# Side-chain replacements in a minibinder against a bacterial transcriptional regulator

The helical site on this transcriptional regulatory protein from Alphaproteobacteria mixes aromatic and aliphatic side chains with charged ones. A binder must cover the nonpolar surface while leaving the charges paired or exposed to water. All structures and binding outcomes described here are computed, and none is measured.

Target sequence: MPNQTRSIESSFAALSDPTRLAVIARLCAGPATVSDLARPFDMALPSFTQHLGVLEKAGLITSRRKGRARHVSLNSEALRAAEDWLAHARREWEARFDRFEAHLARTQQENEDD

Starting binder, 66 residues with two helices: SYDGLSAAERLALKLKTWQAFLAVFAGMEKSIQDFEDGKITFKQHVRAMRSLQRQHRALFKILAQL

Backbone model:
């Protein structure tokens, strides 16, 4: 059952947007309100809130209403899983590249022999 | 070195570096497909793959230090 793969693919998709990456980077320094997080971006608040929805659906952030403000925190466990996936994916892709490089060397040798 | 980066700065750089990895792998897939489709020669294909290999190694070096 590839449940880990599905969850990590969702996290990866959520992190592939510059706005969402900036939000995650800010939350690494601590929790913030939705208003504080939106301030650096030139977009309407409802549009910014859609980005938060993507991150929350992916499990990368959590939020809690406190009074009239929505407070947002990083889900450190989910982000750690994404970082672990990146390390694993890197090793697999390096292996794929190494195999391709070996193929190119053999193909070049065959062409020279011809 | 990246020793002076805050935790937030390190994470942002990791994520940016990962986006660059995706671009490199997309380029490798395109070069393979273009070669198989006859759109580029073998020599052009090897040159493109060598360039992408150098980019990949540079990105790996960055990520390994984070």
């Amino acid at each position: 059952m590839p449940n880990q793969t599905r969850s990590i693919e969702s996290s990866f998709a959520a992190l592939s947007d510059p706005t969402r990456l900036a939000v995650i980077a800010r939350l690494c320094a601590g929790p913030a309100t939705v208003s504080d997080l939106a301030r650096p971006f030139d977009m309407a608040l409802p549009s910014f809130t859609q980005h938060l929805g993507v991150l929350e659906k992916a499990g990368l952030i959590t939020s809690r209403r406190k009074g009239r403000a929505r407070h947002v925190s990083l889900n450190s466990e989910a982000l750690r899983a994404a970082e672990d996936w990146l390390a694993h994916a890197r090793r697999e892709w390096e292996a794929r590249f190494d195999r391709f490089e070996a193929h190119l060397a053999r193909t070049q040798q065959e062409n020279e022999d011809d | 070195s990246y020793d002076g980066l805050s935790a937030a700065e390190r994470l942002a750089l990791k994520l940016k570096t990962w986006q660059a990895f995706l671009a490199v792998f997309a380029g490798m897939e395109k070069s393979i497909q273009d070669f198989e489709d006859g759109k580029i020669t073998f020599k052009q294909h090897v040159r493109a793959m060598r360039s992408l290999q150098r980019q990949h190694r540079a990105l790996f070096k960055i990520l390994a230090q984070l």

Each design makes replacements in the best binder so far, called the reference, and is compared with it.

## F21D

For the binder carrying F21D, predicted association with the target is on par with the starting reference. An acid replaces an aromatic ring in binder helix 1, but neither version docks reliably, so no contacts can be compared. The reference stays.

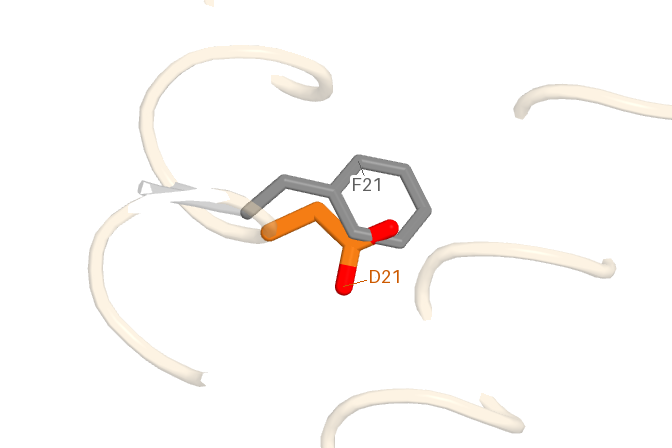
F21D is shown with the old binder laid onto the new pose, the old side chain gray and the new one orange, and no target residue (blue in other close-ups) near enough to draw. Only one of the repeated predictions is pictured each time, with dashes for its possible hydrogen bonds; the text follows the consensus of the predictions, so the two can differ.

## M49L

M49L is likely to make no difference. The side chain in binder helix 2 remains nonpolar, and the binder's placement remains uncertain. The replacement is not kept.

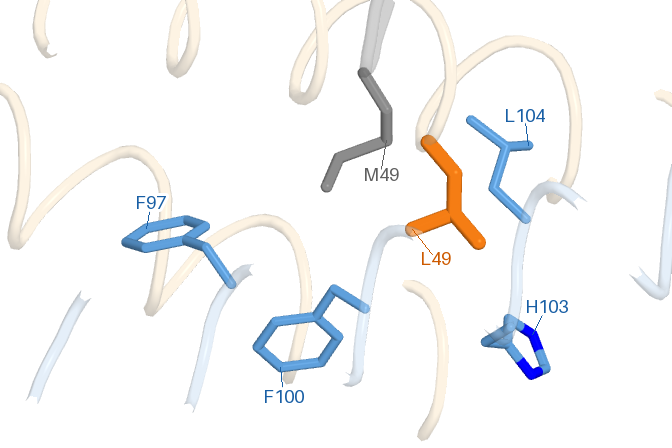
M49L is shown with target Phe97, Phe100, His103 and Leu104.

## M28A

The predicted affinity of the M28A variant comes out far ahead of the reference. The binder now takes a defined position, with its Ala28 against target Trp93 and Phe97. A methyl group plausibly lets helix 1 approach these large rings where the longer methionine would crowd them. This design becomes the reference.

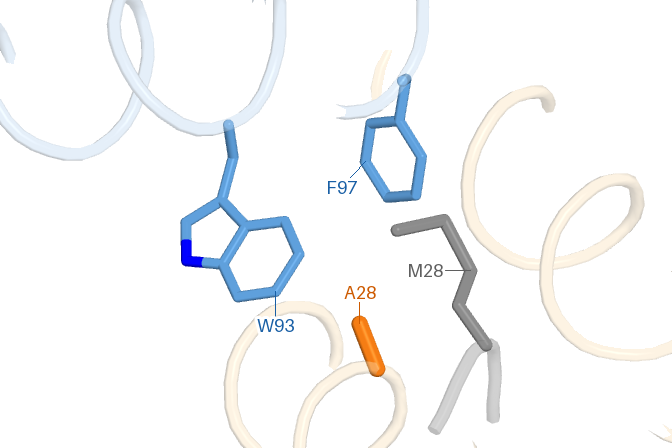
M28A is shown with target Trp93 and Phe97.

## F25D, V46E and R50H

Modelling indicates that F25D, V46E and R50H together greatly weaken the interface. In the reference, binder Phe25 rests on target Ala89, Arg90 and Trp93, binder Val46 meets target Phe100 and Leu104, and binder Arg50 forms a salt bridge with target Glu101. The variant has no reliable placement. Acids at nonpolar contacts are a likely cause, although the individual effects cannot be separated. None is kept.

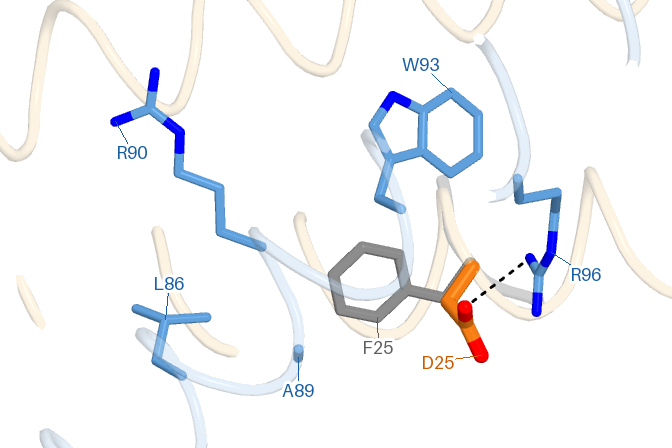
F25D is shown with target Leu86, Ala89, Arg90, Trp93 and Arg96.

## A8E, L11M and A12E

The variant with A8E, L11M and A12E is predicted to be a far stronger binder than the reference. Neither original alanine holds a steady contact, whereas binder Glu8 reaches target Ala25 and Arg26, and binder Glu12 lies against target Leu21. Binder Met11 keeps the leucine's contacts with target Ala25 and Cys28.

Nearby, binder Leu15 gains target Ala25, binder Lys16 gains target Leu21, and binder Gln19 hydrogen-bonds to the backbone of target Phe12. Longer side chains appear to seat this end of helix 1 more fully. All three replacements share the credit and enter the reference.

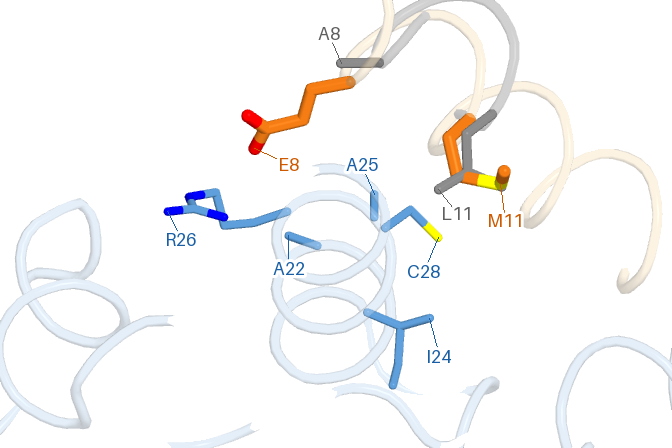
L11M and A8E are shown with target Ala22, Ile24, Ala25, Arg26 and Cys28.

## Q19L, F21I and H56L

With Q19L, F21I and H56L, predicted binding is flat against the reference. Binder Leu19 trades the backbone hydrogen bond for packing on target Leu15. Binder Ile21 keeps target Leu86, but it and binder Phe25 lose target Arg90. Binder Leu56 leaves target Arg90 and Glu94 and only grazes Trp93 and Phe97. The added nonpolar contact may offset these losses, and the reference stays.

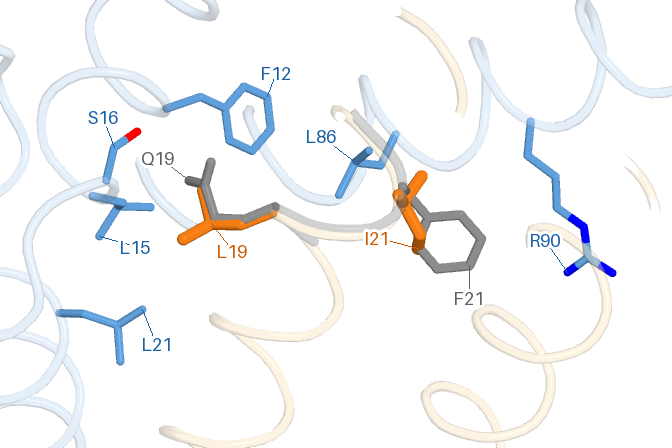
Q19L and F21I are shown with target Phe12, Leu15, Ser16, Leu86 and Arg90.

## K14Y, L15I and L22F

For the binder carrying K14Y, L15I and L22F, computed association is strongly disfavored relative to the reference. Binder Tyr14 replaces a salt bridge to target Glu83 with a hydrogen bond. Binder Ile15 loses target Ala25, binder Phe22 loses target Leu86, and binder Glu8 and Gln19 also shed contacts. The missing charge pair and altered shapes may jointly unsettle helix 1. The set is dropped.

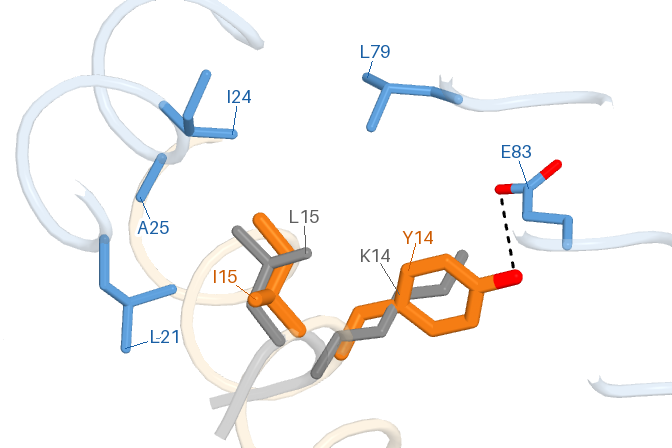
L15I and K14Y are shown with target Leu21, Ile24, Ala25, Leu79 and Glu83.

## L15Y, W18H and F21E

Combining L15Y, W18H and F21E is likely a setback. Binder Trp18 spans target Phe12, Leu15, Leu79, Glu83 and Leu86; histidine hydrogen-bonds to that glutamate but loses target Leu15 and Leu79. Binder Tyr15 picks up those leucines while leaving target Ile24 and Ala25. Binder Glu21 exchanges packing for a salt bridge with target Arg90. The new polar contacts apparently do not repay the disturbed packing, and the reference stays.

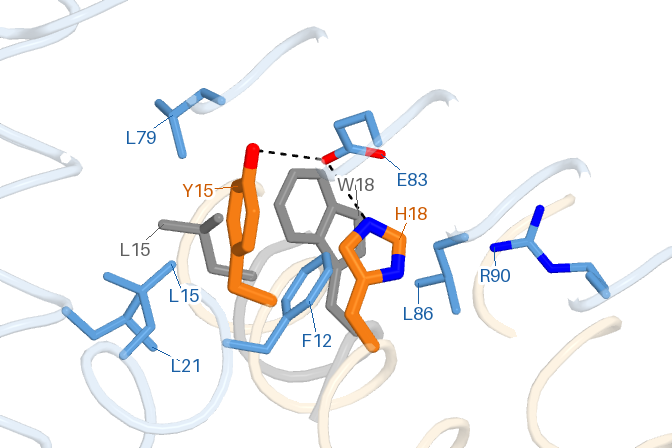
L15Y and W18H are shown with target Phe12, Leu15, Leu21, Leu79, Glu83 and Leu86.

## W18H

The predicted affinity of the W18H variant comes out far behind the reference. Binder His18 hydrogen-bonds to target Glu83 and keeps target Leu86, but loses the tryptophan's contacts with target Phe12, Leu15 and Leu79. A smaller, polar ring seems to cover this hydrophobic cluster poorly. The milder loss in the preceding design may reflect partial cover by binder Tyr15. The tryptophan is retained.

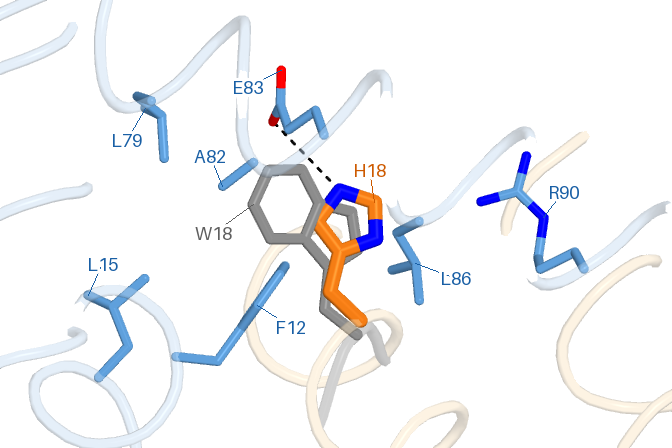
W18H is shown with target Phe12, Leu15, Leu79, Glu83 and Leu86.

## W18L, M49I and F60Q

Modelling suggests that W18L, M49I and F60Q leave the interface about as strong as before. Binder Leu18 loses target Leu15 and Leu79 but, unlike the lone histidine replacement, keeps target Phe12. Binder Ile49 preserves contact with target Phe97 and Phe100, and binder Gln60 turns packing on target Arg90 into a hydrogen bond. Nonpolar character may matter more than size at binder position 18, although the other replacements could mask a cost. The reference stays.

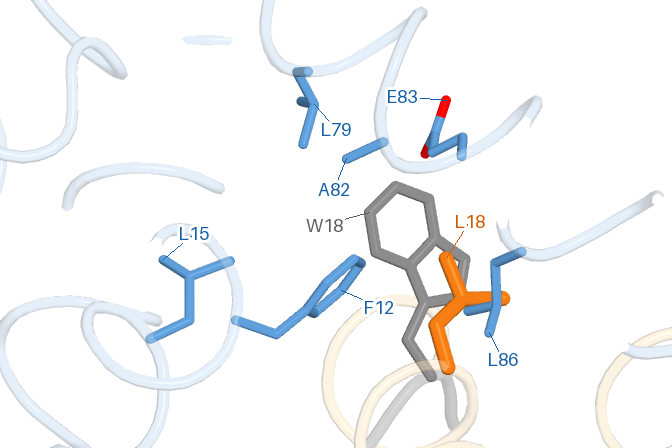
W18L is shown with target Phe12, Leu15, Leu79, Glu83 and Leu86.

## E12R, F25D and F60H

The variant with E12R, F25D and F60H is expected to be a far weaker binder than the reference. Binder Arg12 leaves target Leu21, and binder Asp25 gives up the phenylalanine's broad packing, merely brushing target Trp93 and Arg96. Binder His60 adds a hydrogen bond to target Arg90. Lost packing along helix 1 probably dominates, though no single replacement can be blamed. None is kept.

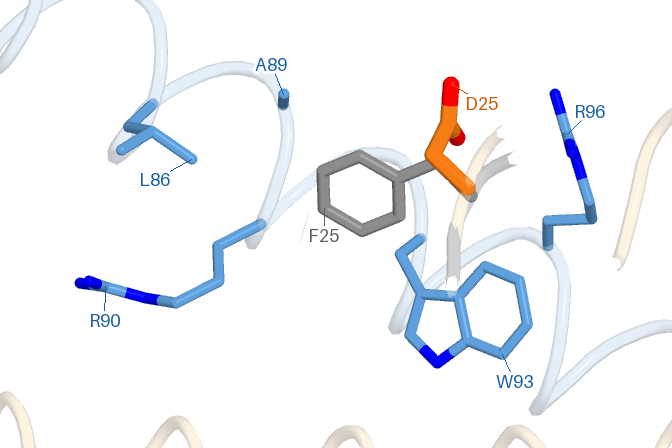
F25D is shown with target Leu86, Ala89, Arg90, Trp93 and Arg96.

## I32F

With I32F, predicted binding is level with the reference. Binder Ile32 only skims target Arg96, while phenylalanine lies against it. The fuller contact with this flexible, charged side chain brings no evident benefit, and isoleucine stays.

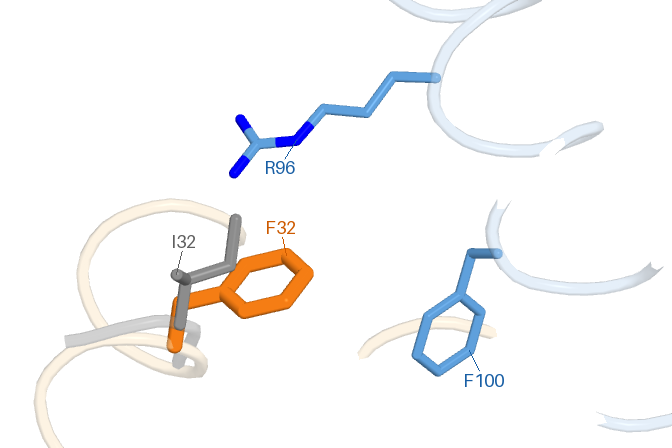
I32F is shown with target Arg96 and Phe100.

## F25S

For the binder carrying F25S, predicted association is strongly disfavored relative to the reference. Binder Phe25 sits among target Leu86, Ala89, Arg90 and Trp93, whereas serine makes no lasting contact. Removing the ring is thus costly even without adding a charge, which suggests that lost nonpolar bulk also contributes in both F25D designs. Phenylalanine is retained.

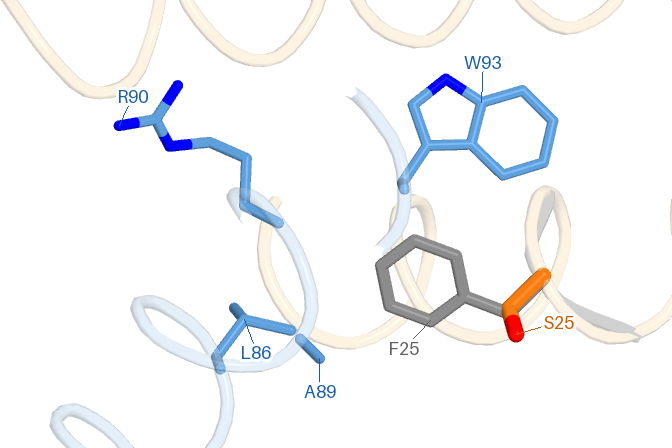
F25S is shown with target Leu86, Ala89, Arg90 and Trp93.

## F60T

F60T is likely an improvement. Binder Phe60 rests on target Arg90, which threonine scarcely reaches. On the other binder helix, Glu12 gains contacts with target Ala22 and Ala25. Removing the ring may let the binder settle differently, but the local contacts do not explain the gain. This design becomes the reference.

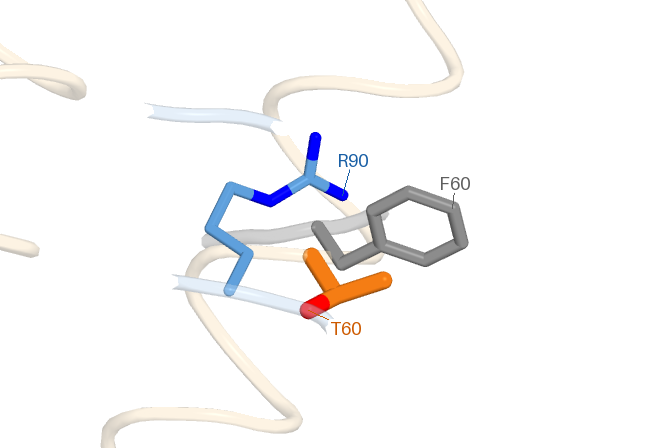
F60T is shown with target Arg90.

## L52N, Q53R and H56L

The computed affinity of the variant with L52N, Q53R and H56L comes out even with the reference. Binder Asn52 still meets target Phe97, and binder Arg53 replaces a hydrogen bond to target Asp98 with salt bridges to target Glu94 and Asp98. Binder Arg57 also pairs with target Glu94. However, binder Leu56 lacks the histidine's hydrogen bond to the target Arg90 backbone, and some packing elsewhere is lost. These changes appear to cancel, and the reference stays.

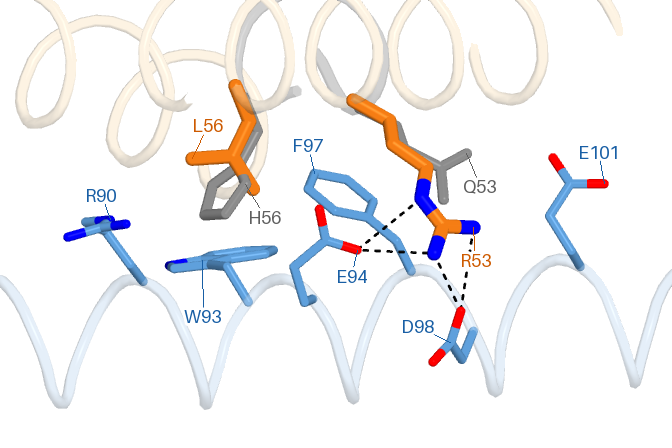
H56L and Q53R are shown with target Arg90, Glu94, Phe97 and Asp98.

## V24E, L52F and L63R

Modelling indicates that V24E, L52F and L63R weaken the interface. Binder Glu24 and Phe52 both keep contact with target Phe97, though the first now puts an acid beside that ring. Binder Arg63 places a like charge near target Arg90, where leucine packs in the reference. It also pairs with target Glu83, while binder Lys14 loses that salt bridge. Either new charge could contribute to the decline, and the set is dropped.

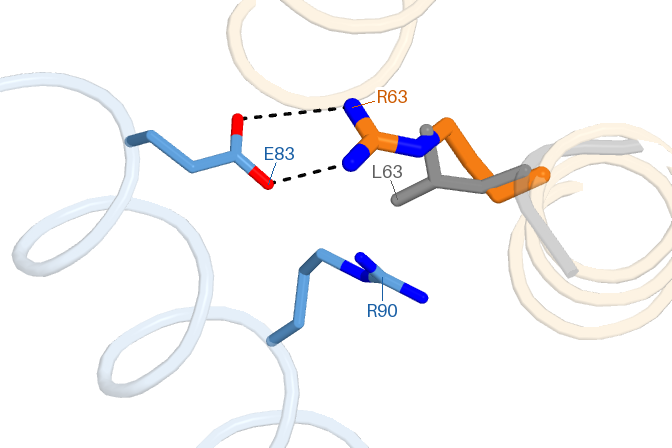
L63R is shown with target Glu83 and Arg90.

## F21E

The F21E variant is predicted to bind about as well as the reference. Binder Glu21 keeps the ring's contacts with target Leu86 and Arg90 and adds a salt bridge to the latter. Binder Trp18, Val24 and Arg50 lose some packing, which may offset the charge pair. The replacement is not kept.

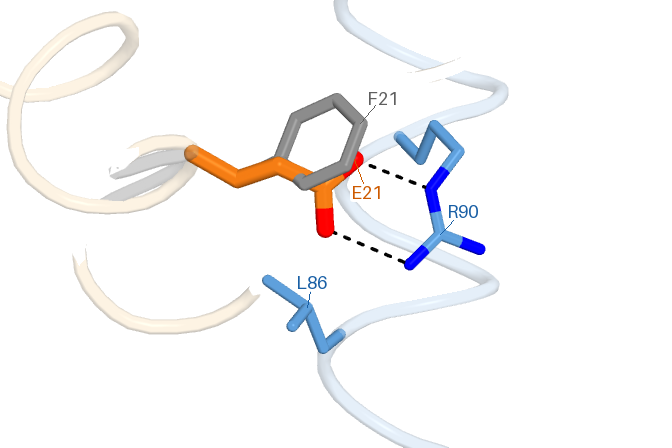
F21E is shown with target Leu86 and Arg90.

## V46I

With V46I, expected binding is flat against the reference. Binder Val46 touches target Phe100 and Leu104, while isoleucine touches only the latter. Either branched nonpolar side chain seems adequate, and valine stays.

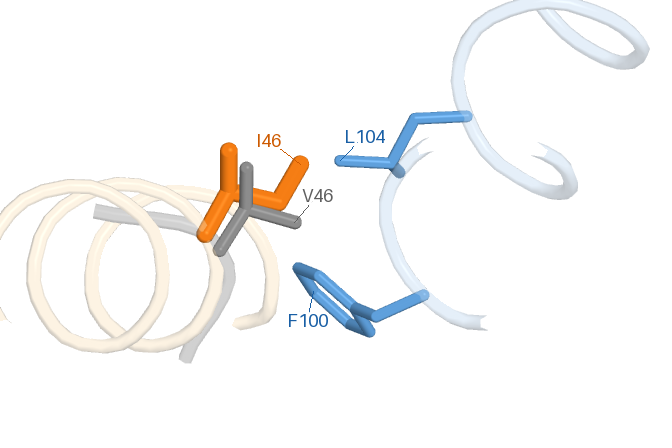
V46I is shown with target Phe100 and Leu104.

## L52Y

For the binder carrying L52Y, predicted association is on par with the reference. Tyrosine meets target Phe97 as leucine does, while binder Val24 loses contact with that ring. The larger side chain gains no new partner, and leucine stays.

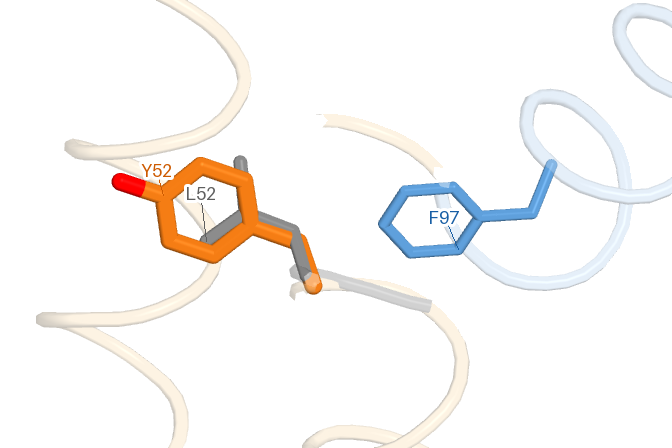
L52Y is shown with target Phe97.

## A8E, L11M, A12E, M28A and F60T together

The best design overall carries these five replacements. It has a confidently modelled interface and is predicted to bind far better than the starting binder.

Final binder sequence: SYDGLSAEERMELKLKTWQAFLAVFAGAEKSIQDFEDGKITFKQHVRAMRSLQRQHRALTKILAQL

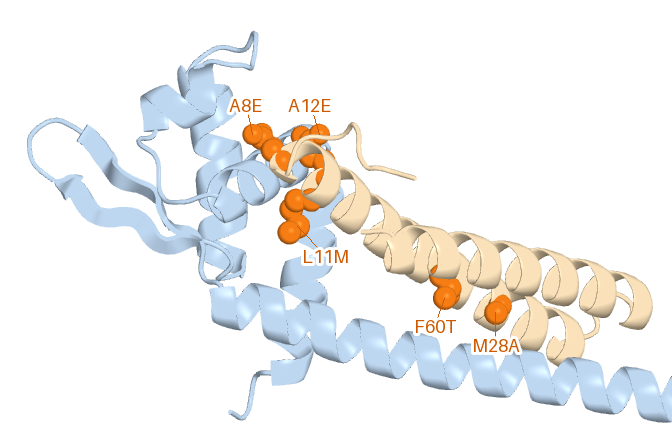
The final complex is shown with the target pale blue, the binder pale orange and the side chains that differ from the start as orange spheres.

## What the predictions favor

The clearest preferences lie in binder helix 1. Position 25 favors a large nonpolar side chain, here phenylalanine, against target Leu86, Ala89, Arg90 and Trp93. Binder position 28 favors a small alanine against target Trp93 and Phe97. Binder position 18 favors hydrophobic cover for the cluster around target Phe12, supplied by tryptophan or, in one combination, leucine. Binder Glu8, Met11 and Glu12 are favored as a group that extends the interface along target Leu21 to Cys28.

Binder helix 2 covers target Phe97, Phe100 and Leu104, and it tolerates several replacements at its positions 46, 49 and 52. At binder position 60, threonine is favored over phenylalanine.

The predictions argue against histidine at binder position 18, small polar residues at 25 and methionine at 28. With less certainty, they support keeping binder Lys14, Leu15 and Leu22 and avoiding new charges at binder positions 24 and 63. Extra salt bridges along the target stretch from Glu83 to Asp98 bring no net predicted gain in these designs, so well-fitted nonpolar packing takes priority.